Student: What stands out at this site on the Hpt protein from Sediminispirochaeta?

Tutor: A methionine on a helix, offering a flexible, oily side chain amid leucines, alanines and acidic residues. The structures and the shifts in binding discussed here are all computed, and none is confirmed by measurement.

Student: Here is the target: MRCMETIIHFDAAESALRLDRETLLMLLDAFFSTREDYIKPIKGAIESRDAEALRSEAHRLKGAANNLRVTKIGTLAQTLEKSSSDADPSLLLSTLEQIEVSFSAGEKELSVLKSEV

And here is the starting antibody Fv: VH: EVQLQESGPSLVKPSQTLSLTCSVTGDSVSGGIWSWIRKFPGNKLEYMGYIFGAGTTAYHPSLKSRISITRDTSKNQYYLQLNSVTTEDTATYYCASLTGEVWGAGTTVTVSS VL: DIVLTQSPATLSVTPGDSVSLSCRASQSVRHLLHWYQQKSHESPRLLIKYATQSLSGIPSRFSGSGSGTDFTLSINSVETEDFGMYFCQQLFSFPLTFGGGTKLEIK

Numbering sequentially along each chain, with HC for heavy and LC for light, how do they meet?

Tutor: HC L98, LC L91 and LC L96 gather around that methionine, target M26. HC Y50 and HC F52 cover target L27, and HC K64 forms a salt bridge with target D37. This is our working design, the best so far, against which each candidate is judged.

Student: Would you expect LC R30S+F94L to destabilise the complex?

Tutor: Yes, it is likely destabilised. LC F94 lies against target D29, A30 and T34, with a backbone hydrogen bond to D29, and leucine retains only A30. LC S30 gives up arginine's contact with target S115 and just grazes V117. Losing the ring may matter, but the two changes aren't separated.

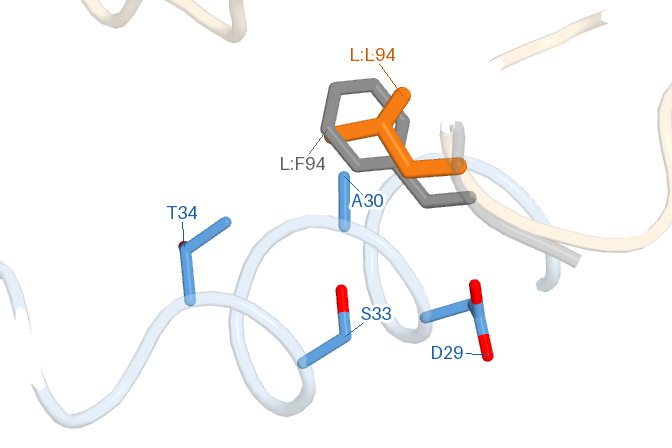
LC F94L beside target D29, A30, S33 and T34, with the old side chain gray, the new one orange and target residues blue. Throughout, dashed lines are the polar contacts of just the one model drawn; the description keeps to bonds found in a majority of the models.

Student: Tell me if HC Y50N compromises binding.

Tutor: Yes, predicted binding is severely compromised. Tyrosine rests on target L27 and A30, while asparagine makes no lasting contact, probably being too short and polar for that patch. Elsewhere, LC R30 gains a salt bridge to target E22, but hydrogen bonds to target E22 and K114 disappear.

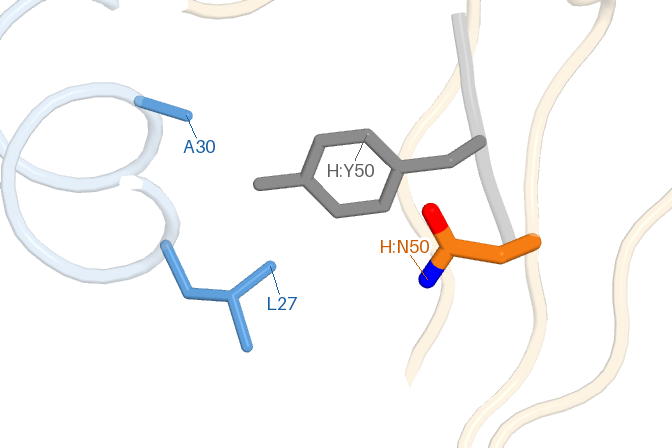
HC Y50N with target L27 and A30.

Student: Verdict on LC F92H?

Tutor: Detrimental, by prediction. Phenylalanine lies along target K114, with a backbone hydrogen bond to it, whereas histidine only brushes K114 and D29. A smaller, polar ring may suit lysine's hydrocarbon stem less well. LC R30 again pairs with target E22, without making up the loss.

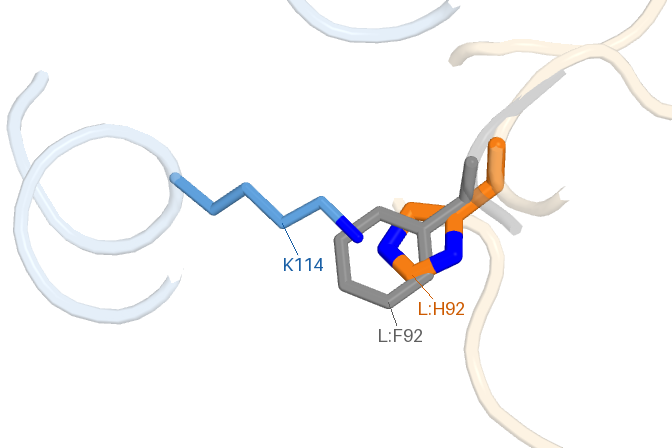
LC F92H with target K114.

Student: Explain briefly how HC T99A changes binding.

Tutor: It sharply erodes predicted binding, and the antibody can no longer be placed reliably. This CDR-H3 threonine only skims target T23 and M26, so its contacts don't explain the result. Perhaps it supports the loop's shape.

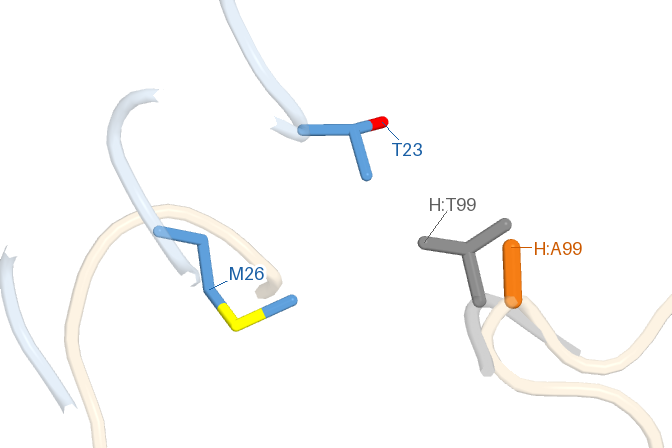
HC T99A with target T23 and M26.

Student: Would you expect HC Y50F + LC F92N to destabilise the complex?

Tutor: Yes, it is likely destabilised, and badly. Without the hydroxyl, HC F50 keeps target L27 but loses A30. LC N92 loses the packing and backbone hydrogen bond to target K114, and LC H31 its hydrogen bond to target E22. Either change could be responsible.

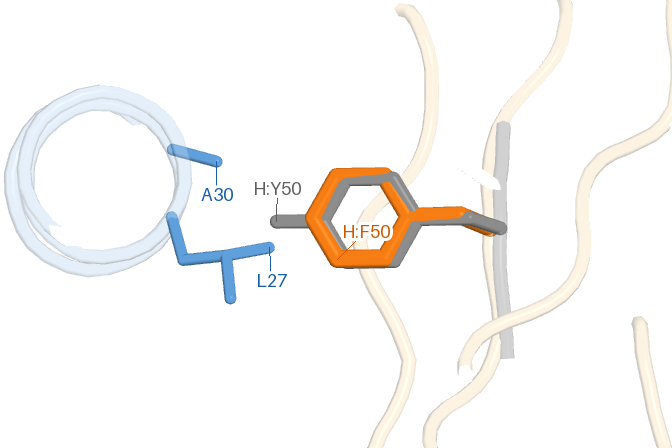
HC Y50F with target L27 and A30.

Student: Tell me if HC F52G+L98F compromises binding.

Tutor: Yes, heavily in the prediction, which finds no trustworthy arrangement. HC F52 covers target L17, L27 and N67, and HC L98 covers target M26 and L27. Glycine may leave a hollow while phenylalanine crowds the centre, though their effects can't be told apart.

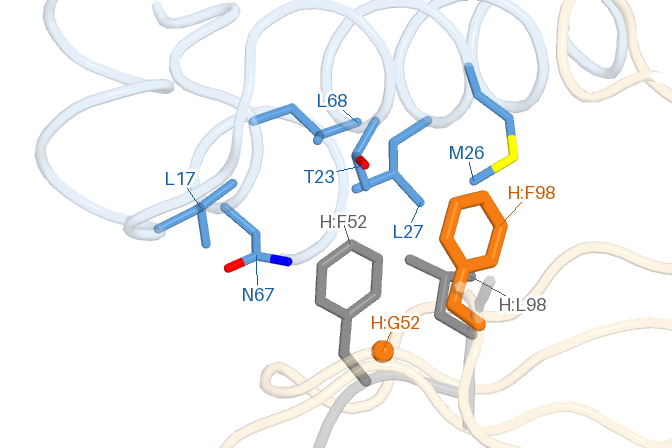
HC F52G+L98F laid onto the working design's pose, with target L17, T23, M26, L27, N67 and L68.

Student: Verdict on HC T56Q + LC R30S?

Tutor: Predicted to be beneficial, so this becomes the working design. HC T56 touches only target A64. The longer glutamine keeps that, reaches N67 and hydrogen-bonds to the backbone of G63. LC S30 again trades target S115 for a faint touch on V117. HC Y50 gains target M26, while HC F52 loses target N67, HC L98 loses target L27, and LC Y50 loses its hydrogen bond to target T23. Glutamine's reach is a plausible cause, but neither change appears alone.

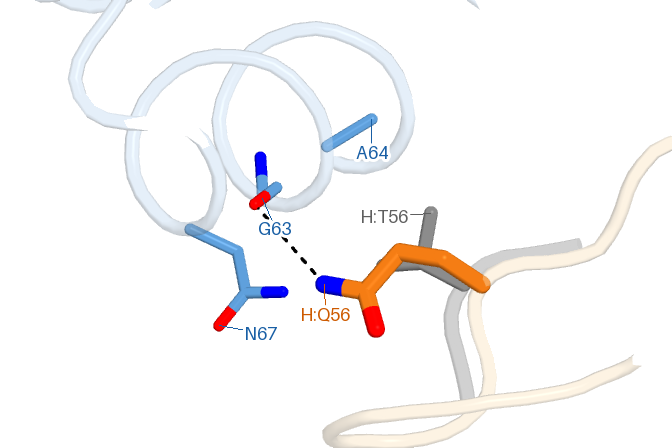
HC T56Q with target G63, A64 and N67.

Student: What does HC I33V do to binding?

Tutor: It erodes predicted binding. In the working design, isoleucine spans target L19 and L27, but valine reaches only L27. One extra carbon seems to be what bridges the two leucines.

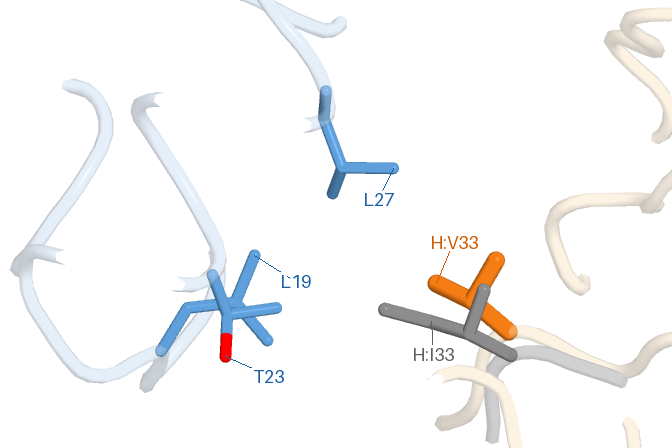
HC I33V with target L19, T23 and L27.

Student: Would you expect LC S93K to destabilise the complex?

Tutor: No, stability likely stays about the same, so serine remains. It sits at the fringe of target D29 and K114, and lysine adds only a glancing contact with target S33. No salt bridge to D29 appears, despite the opposite charges.

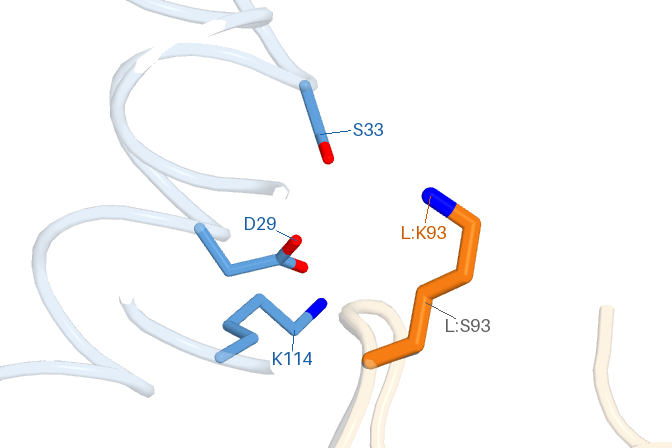
LC S93K with target D29, S33 and K114.

Student: Tell me if HC Y50W compromises binding.

Tutor: It doesn't; it strengthens predicted binding and joins the working design. Tryptophan covers the same target residues as tyrosine, M26, L27 and A30, presumably more fully with its double ring. LC L91 also regains target M26, and LC S30 gains a hydrogen bond to the backbone of target V117.

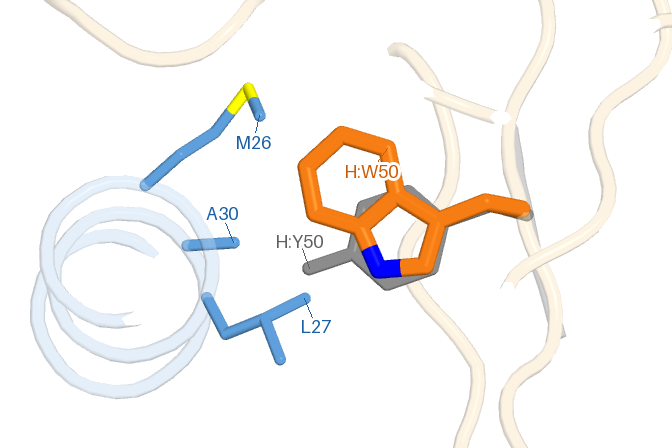
HC Y50W with target M26, L27 and A30.

Student: Verdict on HC W50V?

Tutor: Strongly detrimental in the prediction, so tryptophan stays. Valine holds none of target M26, L27 or A30, and LC S30 loses its hydrogen bond to target V117. HC Q56 picks up target G63, to little avail. Since both valine and asparagine fall short, this position seems to need size as well as hydrophobicity.

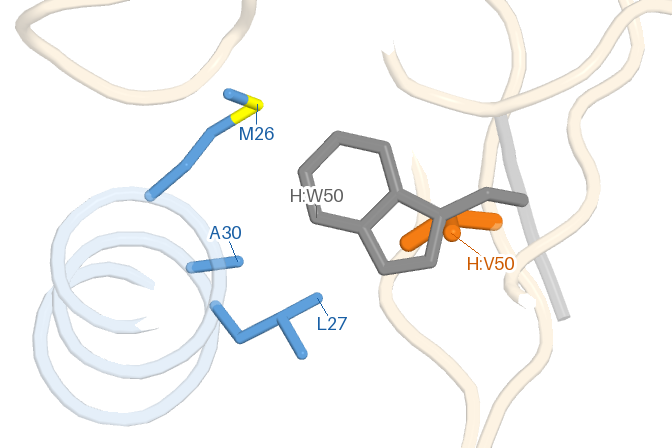
HC W50V with target M26, L27 and A30.

Student: How does HC G31S change binding?

Tutor: It leaves predicted binding essentially as is, and glycine stays. Neither residue keeps in touch with the target, so the added hydroxyl has no partner there.

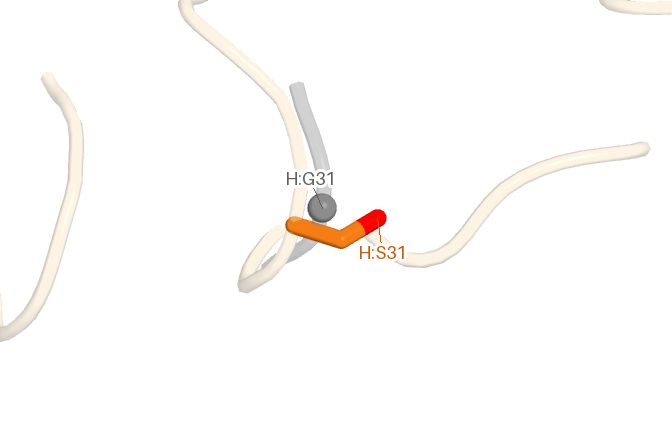
HC G31S, with no target residue near enough to be drawn.

Student: Would you expect LC L91F to destabilise the complex?

Tutor: No, it is likely stabilised, and the change enters the working design. Leucine touches only target M26, while phenylalanine covers T23 too. Aromatic rings often sit well against methionine, and the broader coverage apparently outweighs losing LC H31's hydrogen bond to target E22.

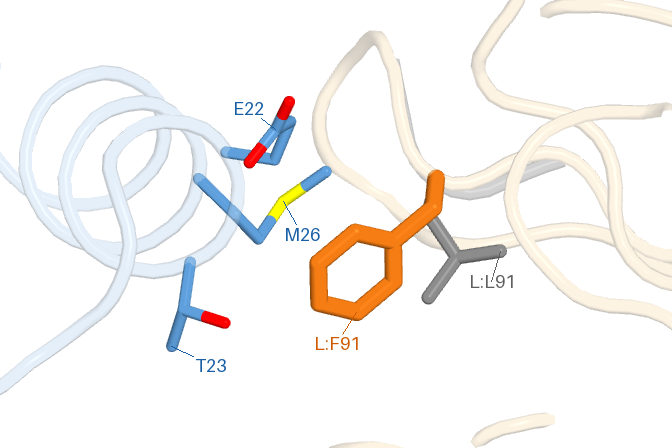
LC L91F with target E22, T23 and M26.

Student: Tell me if HC G53L + LC Y50L compromises binding.

Tutor: No, predicted binding is intact but no better, so neither is kept. HC G53 hardly meets target N67, whereas leucine rests on both N67 and L17. LC L50 keeps tyrosine's contact with target E22 but lacks the hydroxyl for its hydrogen bond to D20. LC F91 also gains target E22. Gains and losses may cancel, or all may be minor.

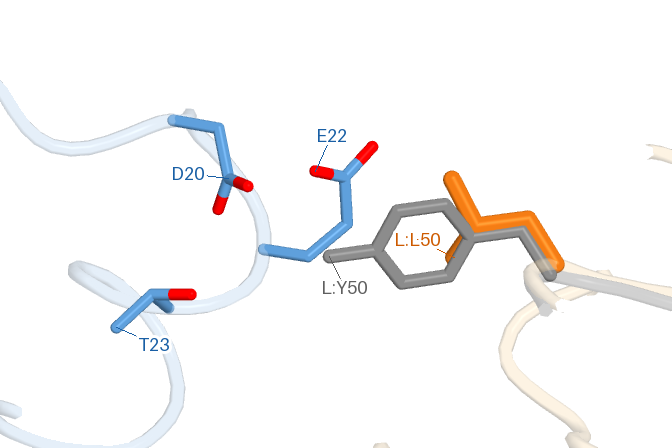
LC Y50L with target D20, E22 and T23.

Student: Verdict on HC F52L?

Tutor: Predicted to be neutral, and phenylalanine stays. It now touches target L27 and L68, and leucine keeps only L27. That suggests covering L27 matters more here than having a ring.

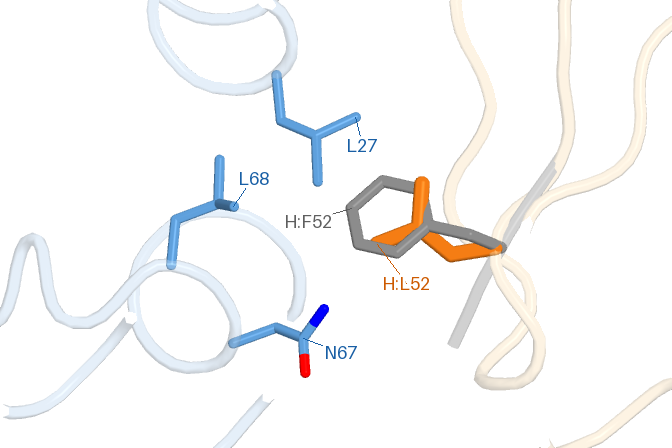
HC F52L with target L27, N67 and L68.

Student: Which design comes out best overall?

Tutor: The one with HC Y50W+T56Q and LC R30S+L91F. It is predicted to bind far better than the start, with a confidently modelled interface.

Its sequence is: VH: EVQLQESGPSLVKPSQTLSLTCSVTGDSVSGGIWSWIRKFPGNKLEYMGWIFGAGQTAYHPSLKSRISITRDTSKNQYYLQLNSVTTEDTATYYCASLTGEVWGAGTTVTVSS VL: DIVLTQSPATLSVTPGDSVSLSCRASQSVSHLLHWYQQKSHESPRLLIKYATQSLSGIPSRFSGSGSGTDFTLSINSVETEDFGMYFCQQFFSFPLTFGGGTKLEIK

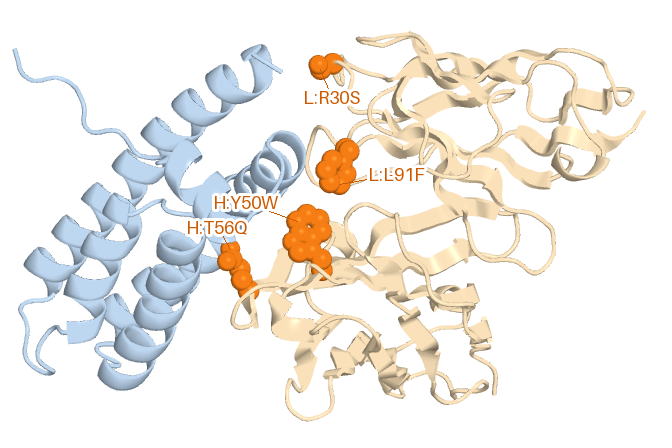
The whole final complex, with the target pale blue, the binder pale orange and side chains that differ from the start as orange spheres.

Student: So what does this target want from a binder?

Tutor: The predictions favor generous hydrophobic cover over target M26, L27 and A30: tryptophan at HC 50, phenylalanine at LC 91, and isoleucine at HC 33 to reach target L19. HC L98 and LC L96 remain leucines, and HC 52 accepts phenylalanine or leucine.

Around that core, they favor keeping LC F92 against target K114 and, less certainly, LC F94 across target D29, A30 and T34. HC Q56 and LC S30 are favored as a pair, and in the final model they hydrogen-bond to target N67 and the backbone of V117, respectively. HC K64 keeps its salt bridge to target D37, though its worth is untested.

The predictions disfavor small side chains at HC 50, shortening HC I33, polar replacements for LC F92, and combining glycine at HC 52 with phenylalanine at HC 98. They also warn against trimming HC T99 to alanine, however little of the target it touches.